# Designing a minibinder for a Rosoideae TF-B3 domain-containing protein

The site on this TF-B3 domain-containing protein from Rosoideae poses a mixed chemical problem. It offers a strand edge whose backbone needs hydrogen-bond partners, beside a patch of aromatic and aliphatic side chains bordered by acidic loops. A binder has to satisfy the backbone, cover the nonpolar patch and accommodate the charges around it. All structures and binding outcomes described here come from computation rather than measurement.

Target sequence: MALSKPAFFKVLIDDFTQHLKMPIAFVDKFKGTPPCKCVVTGPNGTNWNVELEENENGLFFRNGWQNFVKGYCLEEGDFLVLYYTGKLRFDATIYDESACEMDLEVSKRTSPADGTSAHVMCGKAVIEDTPTGTTLFRSKYSCFMKTMEIYKFYELTIPKKIVKAEGLMGHKSVNLQDPDMRSQIVNTCVSFDGRLKLTKGWRQCCNKNKISFGDKLVFEFVKPNVIQFHIFRGKNVILQGPNKV

Starting binder, 67 residues: SAKKELELMRKNFDKLKRIFKLKSESEVKEFKEELDELERLIKSGKLKDSIEGYQRPDGKFVFKKYR

This is the structural model for those sequences.
Amino acid sequence: MALSKPAFFKVLIDDFTQHLKMPIAFVDKFKGTPPCKCVVTGPNGTNWNVELEENENGLFFRNGWQNFVKGYCLEEGDFLVLYYTGKLRFDATIYDESACEMDLEVSKRTSPADGTSAHVMCGKAVIEDTPTGTTLFRSKYSCFMKTMEIYKFYELTIPKKIVKAEGLMGHKSVNLQDPDMRSQIVNTCVSFDGRLKLTKGWRQCCNKNKISFGDKLVFEFVKPNVIQFHIFRGKNVILQGPNKV
Amino acid sequence: SAKKELELMRKNFDKLKRIFKLKSESEVKEFKEELDELERLIKSGKLKDSIEGYQRPDGKFVFKKYR
């Protein structure tokens, strides 16, 4: 338990959808081994069969890698960490790339002037601070909470129960409204277990709102295909009401 | 290219702090100096293809050193 597993990280760029090159340090661990089948375990525990292929340029994940990329909706600029657990098995951790970091100075507006919102959703939730420092959040809409944790960017998934309750299966995007009522279309991708992941566009929302690890986010489903979220920094938050999940 | 990788790494520095488990201002400063060194290697042509990082047995992630 004191020994760390061999691991490497990669920034996903260029032709990452076709293959992934192994660092030279890992090539030595397979010395004399012919190209063979590996198992890559994704962050949700799913096993993916991926073949190692050696050529004049090195050792690569190739056949089967494309399925892994599609399965986790990997995009250019995502960071990937692979831990080698022996017997040609790897555990993968995925870190989404934010495309919006260069626009940090954008001042917030409360107006839905961007034309993507059909409704202004101010003041719908009841938010109460308690004497003990815990914040109580109550809404008549379905909602769920996520804490921004280590390894967890793609864990911005909509729970399966809410996907079913709100009829979201098959949706390719959602309209996400931030605390300043700015709207953003965010792409979605279906997980193998039926949950819905927030993908392209979510990082822009994070940057605009300066979301950091440890923040608590509450998502309200205020209209069909429209999600209002709230940010609680450094607070204990309890969801209340008949529609919490 | 290594240049594009470094640009993305700088844009996503908070993610790097999580991966590399940088907790103190001193650790952050040292890590930024490593990024600056990688940048010099890229500008000089000594590092072209990709930036490689891996975990040492003690659990720390480090960048490959180039000669």
């Amino acid at each position: 338990m004191a020994l760390s597993k061999p691991a490497f990280f990669k920034v996903l760029i260029d032709d990452f959808t076709q293959h992934l090159k192994m660092p030279i340090a890992f090539v030595d661990k397979f010395k004399g081994t012919p190209p063979c089948k590996c198992v890559v375990t994704g962050p949700n525990g799913t096993n993916w069969n991926v073949e190692l292929e050696e050529n004049e340029n090195g050792l690569f994940f190739r056949n089967g890698w494309q399925n892994f990329v599609k399965g986790y909706c990997l995009e250019e600029g995502d960071f990937l960490v692979l831990y080698y657990t022996g017997k040609l098995r790897f555990d993968a951790t995925i870190y989404d790339e934010s495309a919006c970091e260069m626009d940090l100075e954008v001042s917030k507006r409360t107006s839905p002037a961007d034309g993507t919102s059909a409704h202004v959703m101010c003041g719908k939730a009841v938010i109460e601070d308690t004497p003990t420092g815990t914040t109580l959040f109550r809404s008549k809409y379905s909602c769920f909470m996520k804490t921004m944790e280590i390894y967890k960017f793609y864990e911005l998934t909509i729970p399966k129960k809410i996907v079913k309750a709100e009829g979201l299966m098959g949706h390719k995007s959602v309209n996400l409204q931030d605390p300043d009522m700015r709207s953003q279309i965010v792409n979605t991708c279906v997980s193998f277990d039926g949950r819905l992941k927030l993908t392209k566009g979510w990082r822009q929302c994070c940057n605009k709102n300066k979301i950091s690890f440890g923040d608590k986010l509450v998502f309200e489903f205020v209209k069909p295909n429209v999600i209002q979220f709230h940010i609680f920094r450094g607070k204990n938050v309890i969801l209340q009401g008949p529609n919490k999940v | 290219s290594a240049k594009k990788e470094l640009e993305l790494m700088r844009k996503n520095f908070d993610k790097l702090k999580r991966i590399f488990k940088l907790k103190s201002e001193s650790e952050v400063k040292e890590f930024k100096e490593e990024l600056d060194e990688l940048e010099r290697l890229i500008k000089s042509g000594k590092l072209k293809d990709s930036i490689e990082g891996y975990q040492r047995p003690d659990g720390k992630f480090v960048f490959k050193k180039y000669r």

In the starting model, the binder's first strand pairs with the target backbone at A7 and F9. Its first helix lies against target V11 and I13, and its second against F9, F79 and Y95. From the second strand, binder F61 reaches target A7, F8, F9 and V81. Each round mutates the running best, which is initially this design.

Round 1. F61Y decreases predicted affinity. The tyrosine, on the binder's second strand, still touches target F8 and F9 and adds a hydrogen bond to the F9 backbone, but it gives up A7 and V81. Binder G53 also loses its backbone pairing with F9. The hydroxyl probably competes with strand pairing while disturbing nonpolar packing, so F61 is retained.

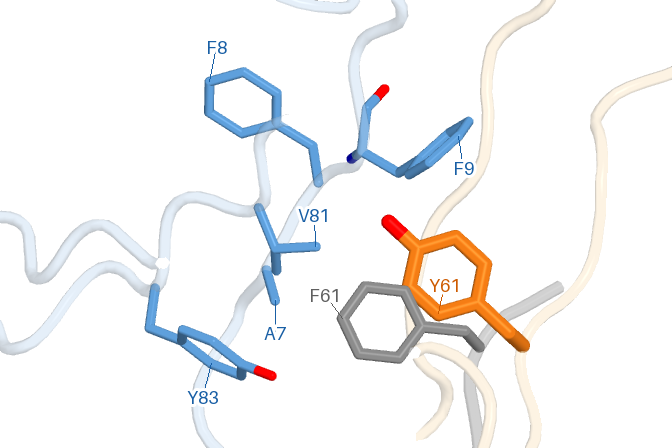
F61Y beside target A7, F8, F9 and V81, with the old side chain in gray, the new one in orange and target residues in blue. Here and below, any dashes link polar atoms that lie close in one sampled model; some don't hold up in repeat predictions, and the text doesn't count them.

Round 2. S1G leaves predicted affinity essentially unchanged. The binder's first residue hydrogen-bonds to target D14 through its backbone, which glycine can do as well as serine. The starting design remains the running best.

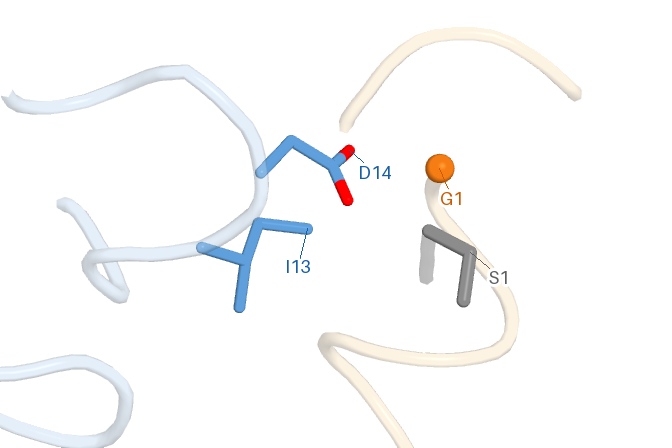
S1G near target I13 and D14.

Round 3. K15E brings a predicted loss and is discarded. In the binder's second helix, lysine lies against target F79 and D96, whereas glutamate lies against F79 and Y95. Binder F61 also slips away from target A7 and V81. A likely cause is the negative charge now placed near the acidic loop containing target D96 and E97.

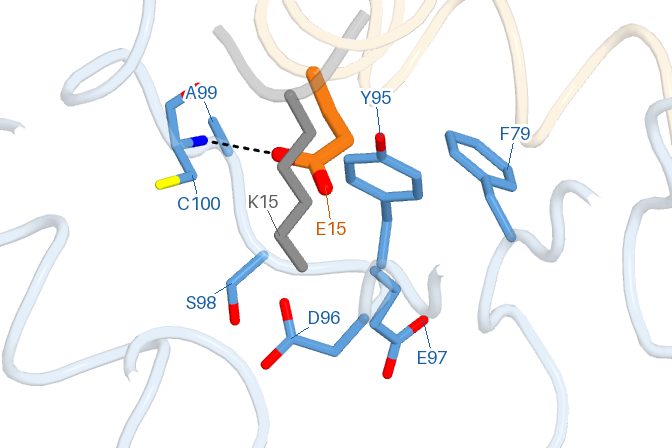
K15E with target F79, Y95, D96 and E97.

Round 4. L8N/K11Q/R18F/Y54R sharply decreases predicted affinity and is set aside. No reliable bound arrangement emerges, so new contacts cannot be assigned. Originally, binder L8 in the first helix covers target V11 and G77, and Y54 in the first strand rests on F8, while K11 has no consistent partner and R18 only grazes Y95. Making the two packing residues polar could explain the loss, but no mutation is tested alone.

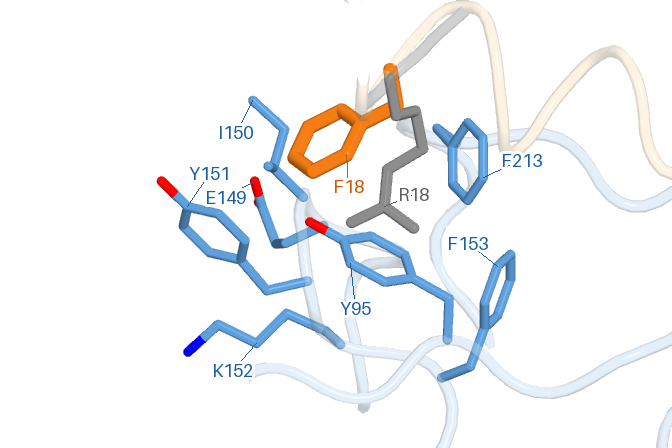
R18F near target Y95, with the variant superimposed on the earlier design's pose.

Round 5. K11P/F20R/R56A/F61Y produces a large predicted loss, again without a trustworthy model of the complex. Proline may disrupt the binder's first helix, and arginine replaces a ring in the second helix that sits against target F9. Alanine removes a side chain at the edge of the site, and F61Y is already unfavorable alone. The blame cannot be apportioned, and none of these is kept.

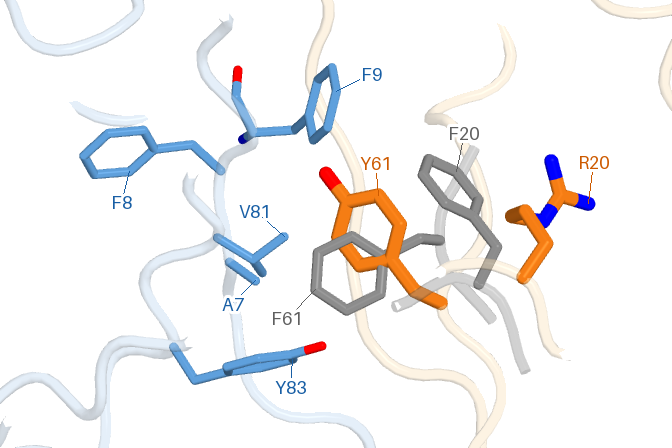
F61Y and F20R with target A7, F8, F9, V81 and Y83.

Round 6. R56Q makes no appreciable difference to predicted affinity. Arginine and glutamine alike only brush target S4 from the binder's first strand, suggesting that the charge here matters little. R56 stays.

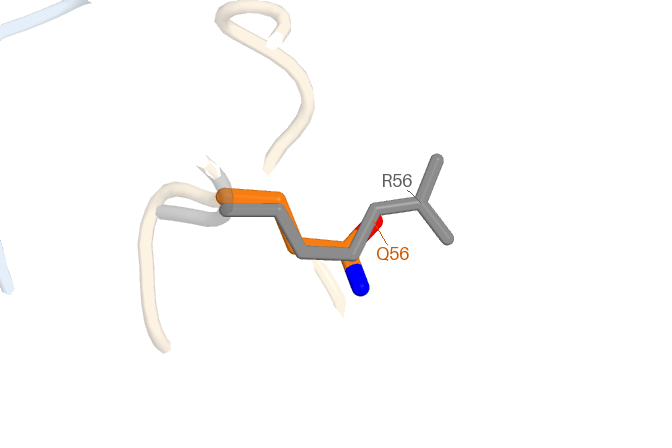
R56Q, with no target residue close enough to be drawn.

Round 7. R10L is neutral for predicted affinity and is not carried forward. Neither side chain at this position in the binder's first helix makes lasting contact with the target, so the added hydrophobicity has no target surface to cover.

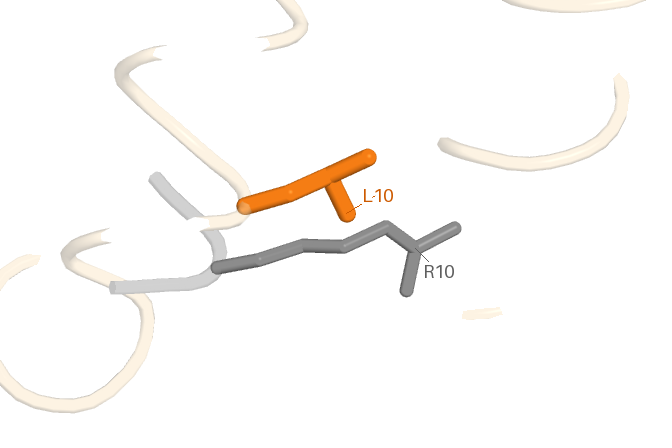
R10L, with no target residue near enough to appear.

Round 8. K15R holds predicted affinity about level. Arginine keeps lysine's contacts with target F79 and D96, adds packing on Y95, and hydrogen-bonds to the backbone of G77 and Y95. These bonds may only repay the cost of removing water from the polar groups involved. The running best still carries K15.

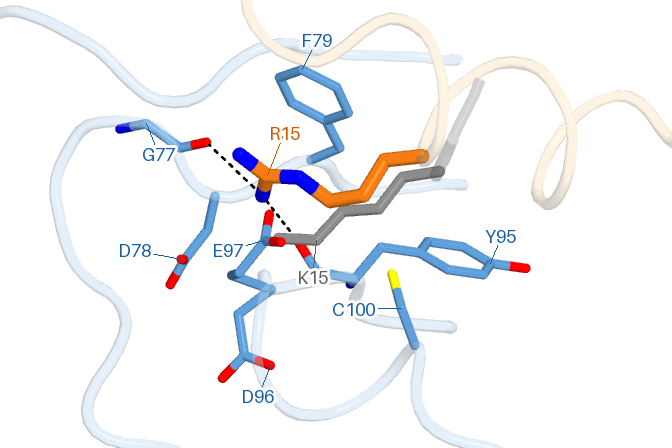
K15R among target G77, F79, Y95 and D96.

Round 9. K15I increases predicted affinity, and the variant becomes the running best. Isoleucine gives up target D96 and packs against F79 and Y95, while binder E5 loses touch with target V11. Glutamate reaches the same aromatic pair in round 3 with the opposite outcome, so chemical character appears decisive. A nonpolar side chain can cover these rings without bringing a charge along, whereas positive charge seems merely tolerated and negative charge penalized.

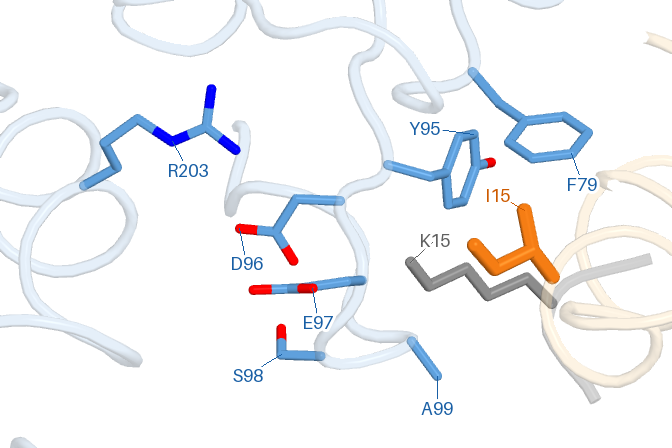
K15I with target F79, Y95 and D96.

Round 10. L16M yields a predicted gain and joins K15I in the running best. From the binder's second helix, leucine touches only target F79, but methionine reaches F9 as well. Its longer, flexible side chain plausibly fits better between the rings. Elsewhere, binder E5 regains target V11, and binder Q55 forms a hydrogen bond to the backbone of target K5.

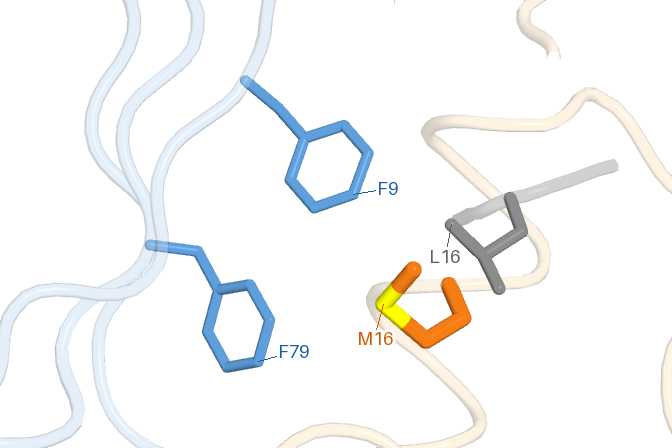
L16M with target F9 and F79.

Round 11. Q55E decreases predicted affinity, so Q55 is retained. Glutamate preserves the first strand's backbone pairing and packing with target A7, but loses the packing on S4 and the hydrogen bond to the K5 backbone. Binder M16 also loses target F9. Unlike glutamine's amide, a carboxylate cannot donate a hydrogen bond, and its charge is probably costly to shield from water here.

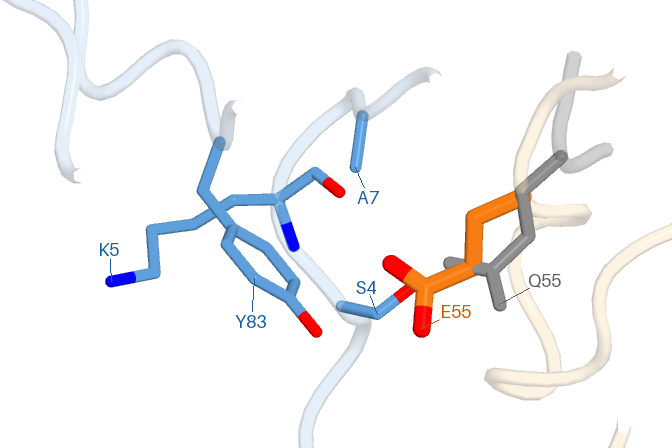
Q55E beside target S4, K5 and A7.

Round 12. With E5F, predicted affinity decreases steeply, and the mutation is dropped. Glutamate in the binder's first helix lies against target V11 and I13, while phenylalanine contacts F9 and V11 instead. Binder M9 loses target V11 and F79, and binder M16 loses F9, although binder Y66 picks up target I24. The ring may crowd out its neighbors' packing, so a nonpolar surface does not necessarily welcome another nonpolar group.

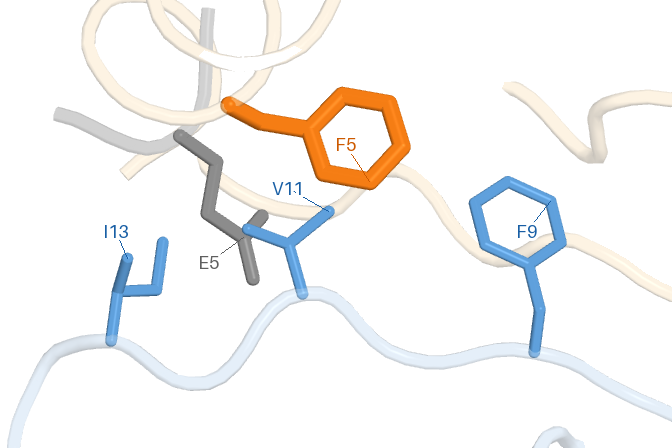
E5F with target F9, V11 and I13.

Round 13. R18I leaves predicted affinity much as it is. In the running best, this arginine of the second helix hydrogen-bonds to the backbone of target A99 and touches C100. Isoleucine keeps C100 and trades the bond for packing on Y95. Binder I15 also gains target C100, while binder M16 loses F9. The exchanges appear to cancel, and the running best is unchanged.

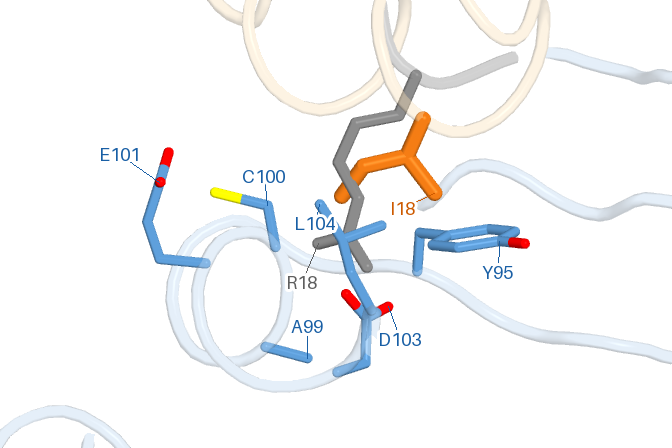
R18I near target Y95, A99 and C100.

Round 14. K4R/R18I/Q55L/F61W increases predicted affinity, and the whole set enters the running best. In the binder's first helix, R4 keeps target I13 but lacks lysine's salt bridge to E76. I18 exchanges target A99 and C100 for Y95. L55 retains target S4 and A7, including the backbone pairing, without glutamine's hydrogen bond to K5. W61 meets the same target residues as phenylalanine, namely A7, F8, F9 and V81, with a larger ring system.

Fuller nonpolar coverage may outweigh the lost polar bonds. R18I is neutral alone, but the other mutations are not isolated, so none can be given the credit.

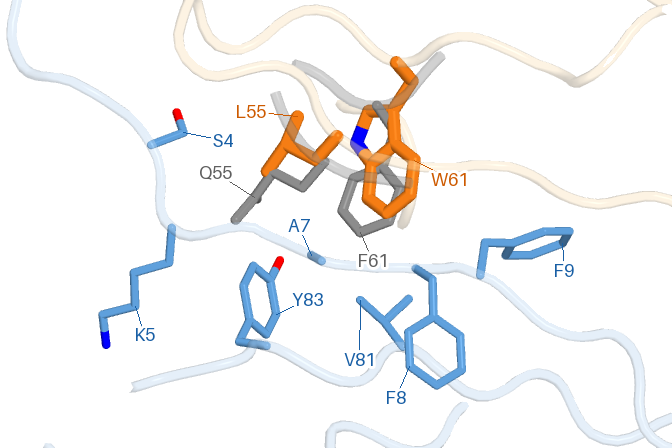
F61W and Q55L with target S4, A7, F8, F9 and V81, the old binder overlaid on the new pose.

Round 15. S1H causes no clear shift in predicted affinity and is not adopted. Like serine and glycine, histidine bonds to target D14 through its backbone, which suggests that the side chain at this terminus is unimportant.

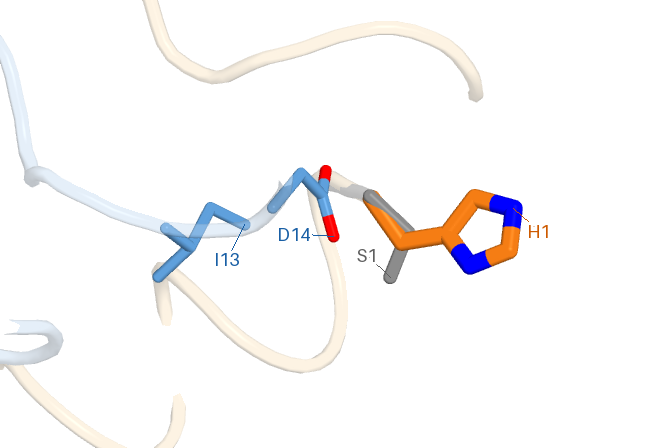
S1H near target I13 and D14.

Round 16. E5Q/I18N/I19L/F20H leads to a large predicted loss, leaving the running best in place. Binder Q5 keeps target V11 and I13, but the second helix loosens its hold. N18 no longer rests on target Y95, L19 keeps F9 and Y95 but exchanges F79 for V81, and H20 scarcely reaches F9. Poorer coverage of the aromatic patch is a reasonable explanation, though removing the charge at position 5 may also contribute.

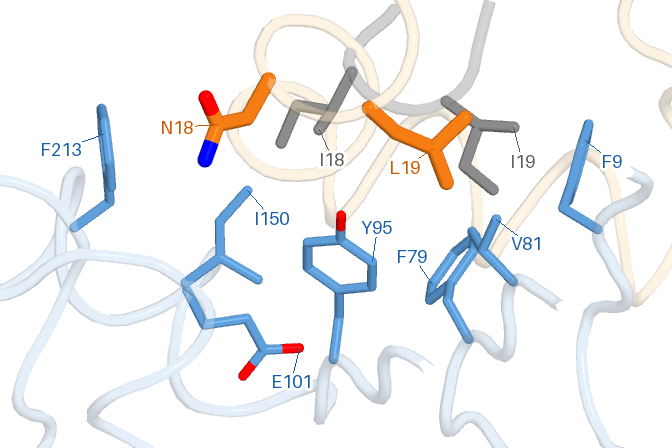
I19L and I18N with target F9, F79, V81 and Y95.

Round 17. E5K greatly decreases predicted affinity and is rejected. Lysine touches target V11 and I13 just as glutamate does, and the only contact lost is between binder F63 and target F9. These contacts do not explain so large an effect. Every variant lacking E5 fares much worse, which hints that its negative charge matters, perhaps to the binder's own fold.

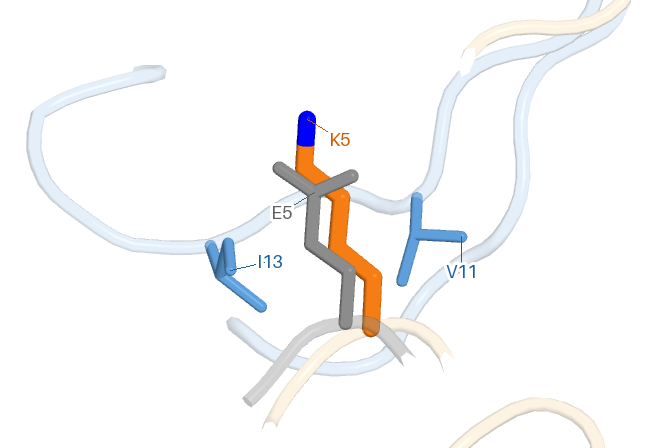
E5K beside target V11 and I13.

The best design overall comes from round 14 and carries K4R/K15I/L16M/R18I/Q55L/F61W. Its predicted affinity is far higher than that of the starting design, and its interface is modelled with confidence.

Final binder: SAKRELELMRKNFDIMKIIFKLKSESEVKEFKEELDELERLIKSGKLKDSIEGYLRPDGKWVFKKYR

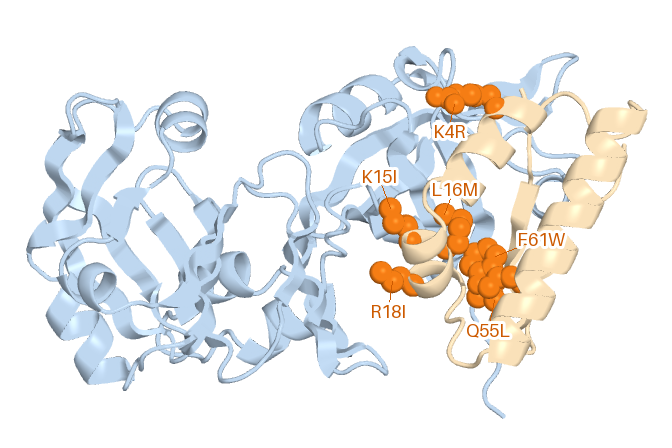
The final complex, with the target in pale blue, the binder in pale orange and side chains that differ from the start as orange spheres.

For this target, the predictions favor strand pairing supported by close nonpolar packing. Binder G53, L55 and P57 bond backbone to backbone with target F9, A7 and S4. Position 55 accommodates an uncharged side chain, glutamine or leucine, and position 61 an aromatic one, phenylalanine or tryptophan. Over target F9, F79 and Y95, the best-supported choices are isoleucine at binder position 15 and methionine at 16, since each gives a predicted gain alone. L8, I19, F20 and Y54 also pack at the interface and seem worth preserving, though they change only in combinations.

The predictions argue against glutamate at binder positions 15 and 55, tyrosine at 61, and replacing E5, even with a residue that keeps its contacts. Positions 1, 10 and 56 tolerate the substitutions tried, and 18 accepts arginine or isoleucine. Added hydrogen bonds alone bring no predicted gain here, and added hydrophobicity is favored where it fits the target's aromatic patch without displacing its neighbors.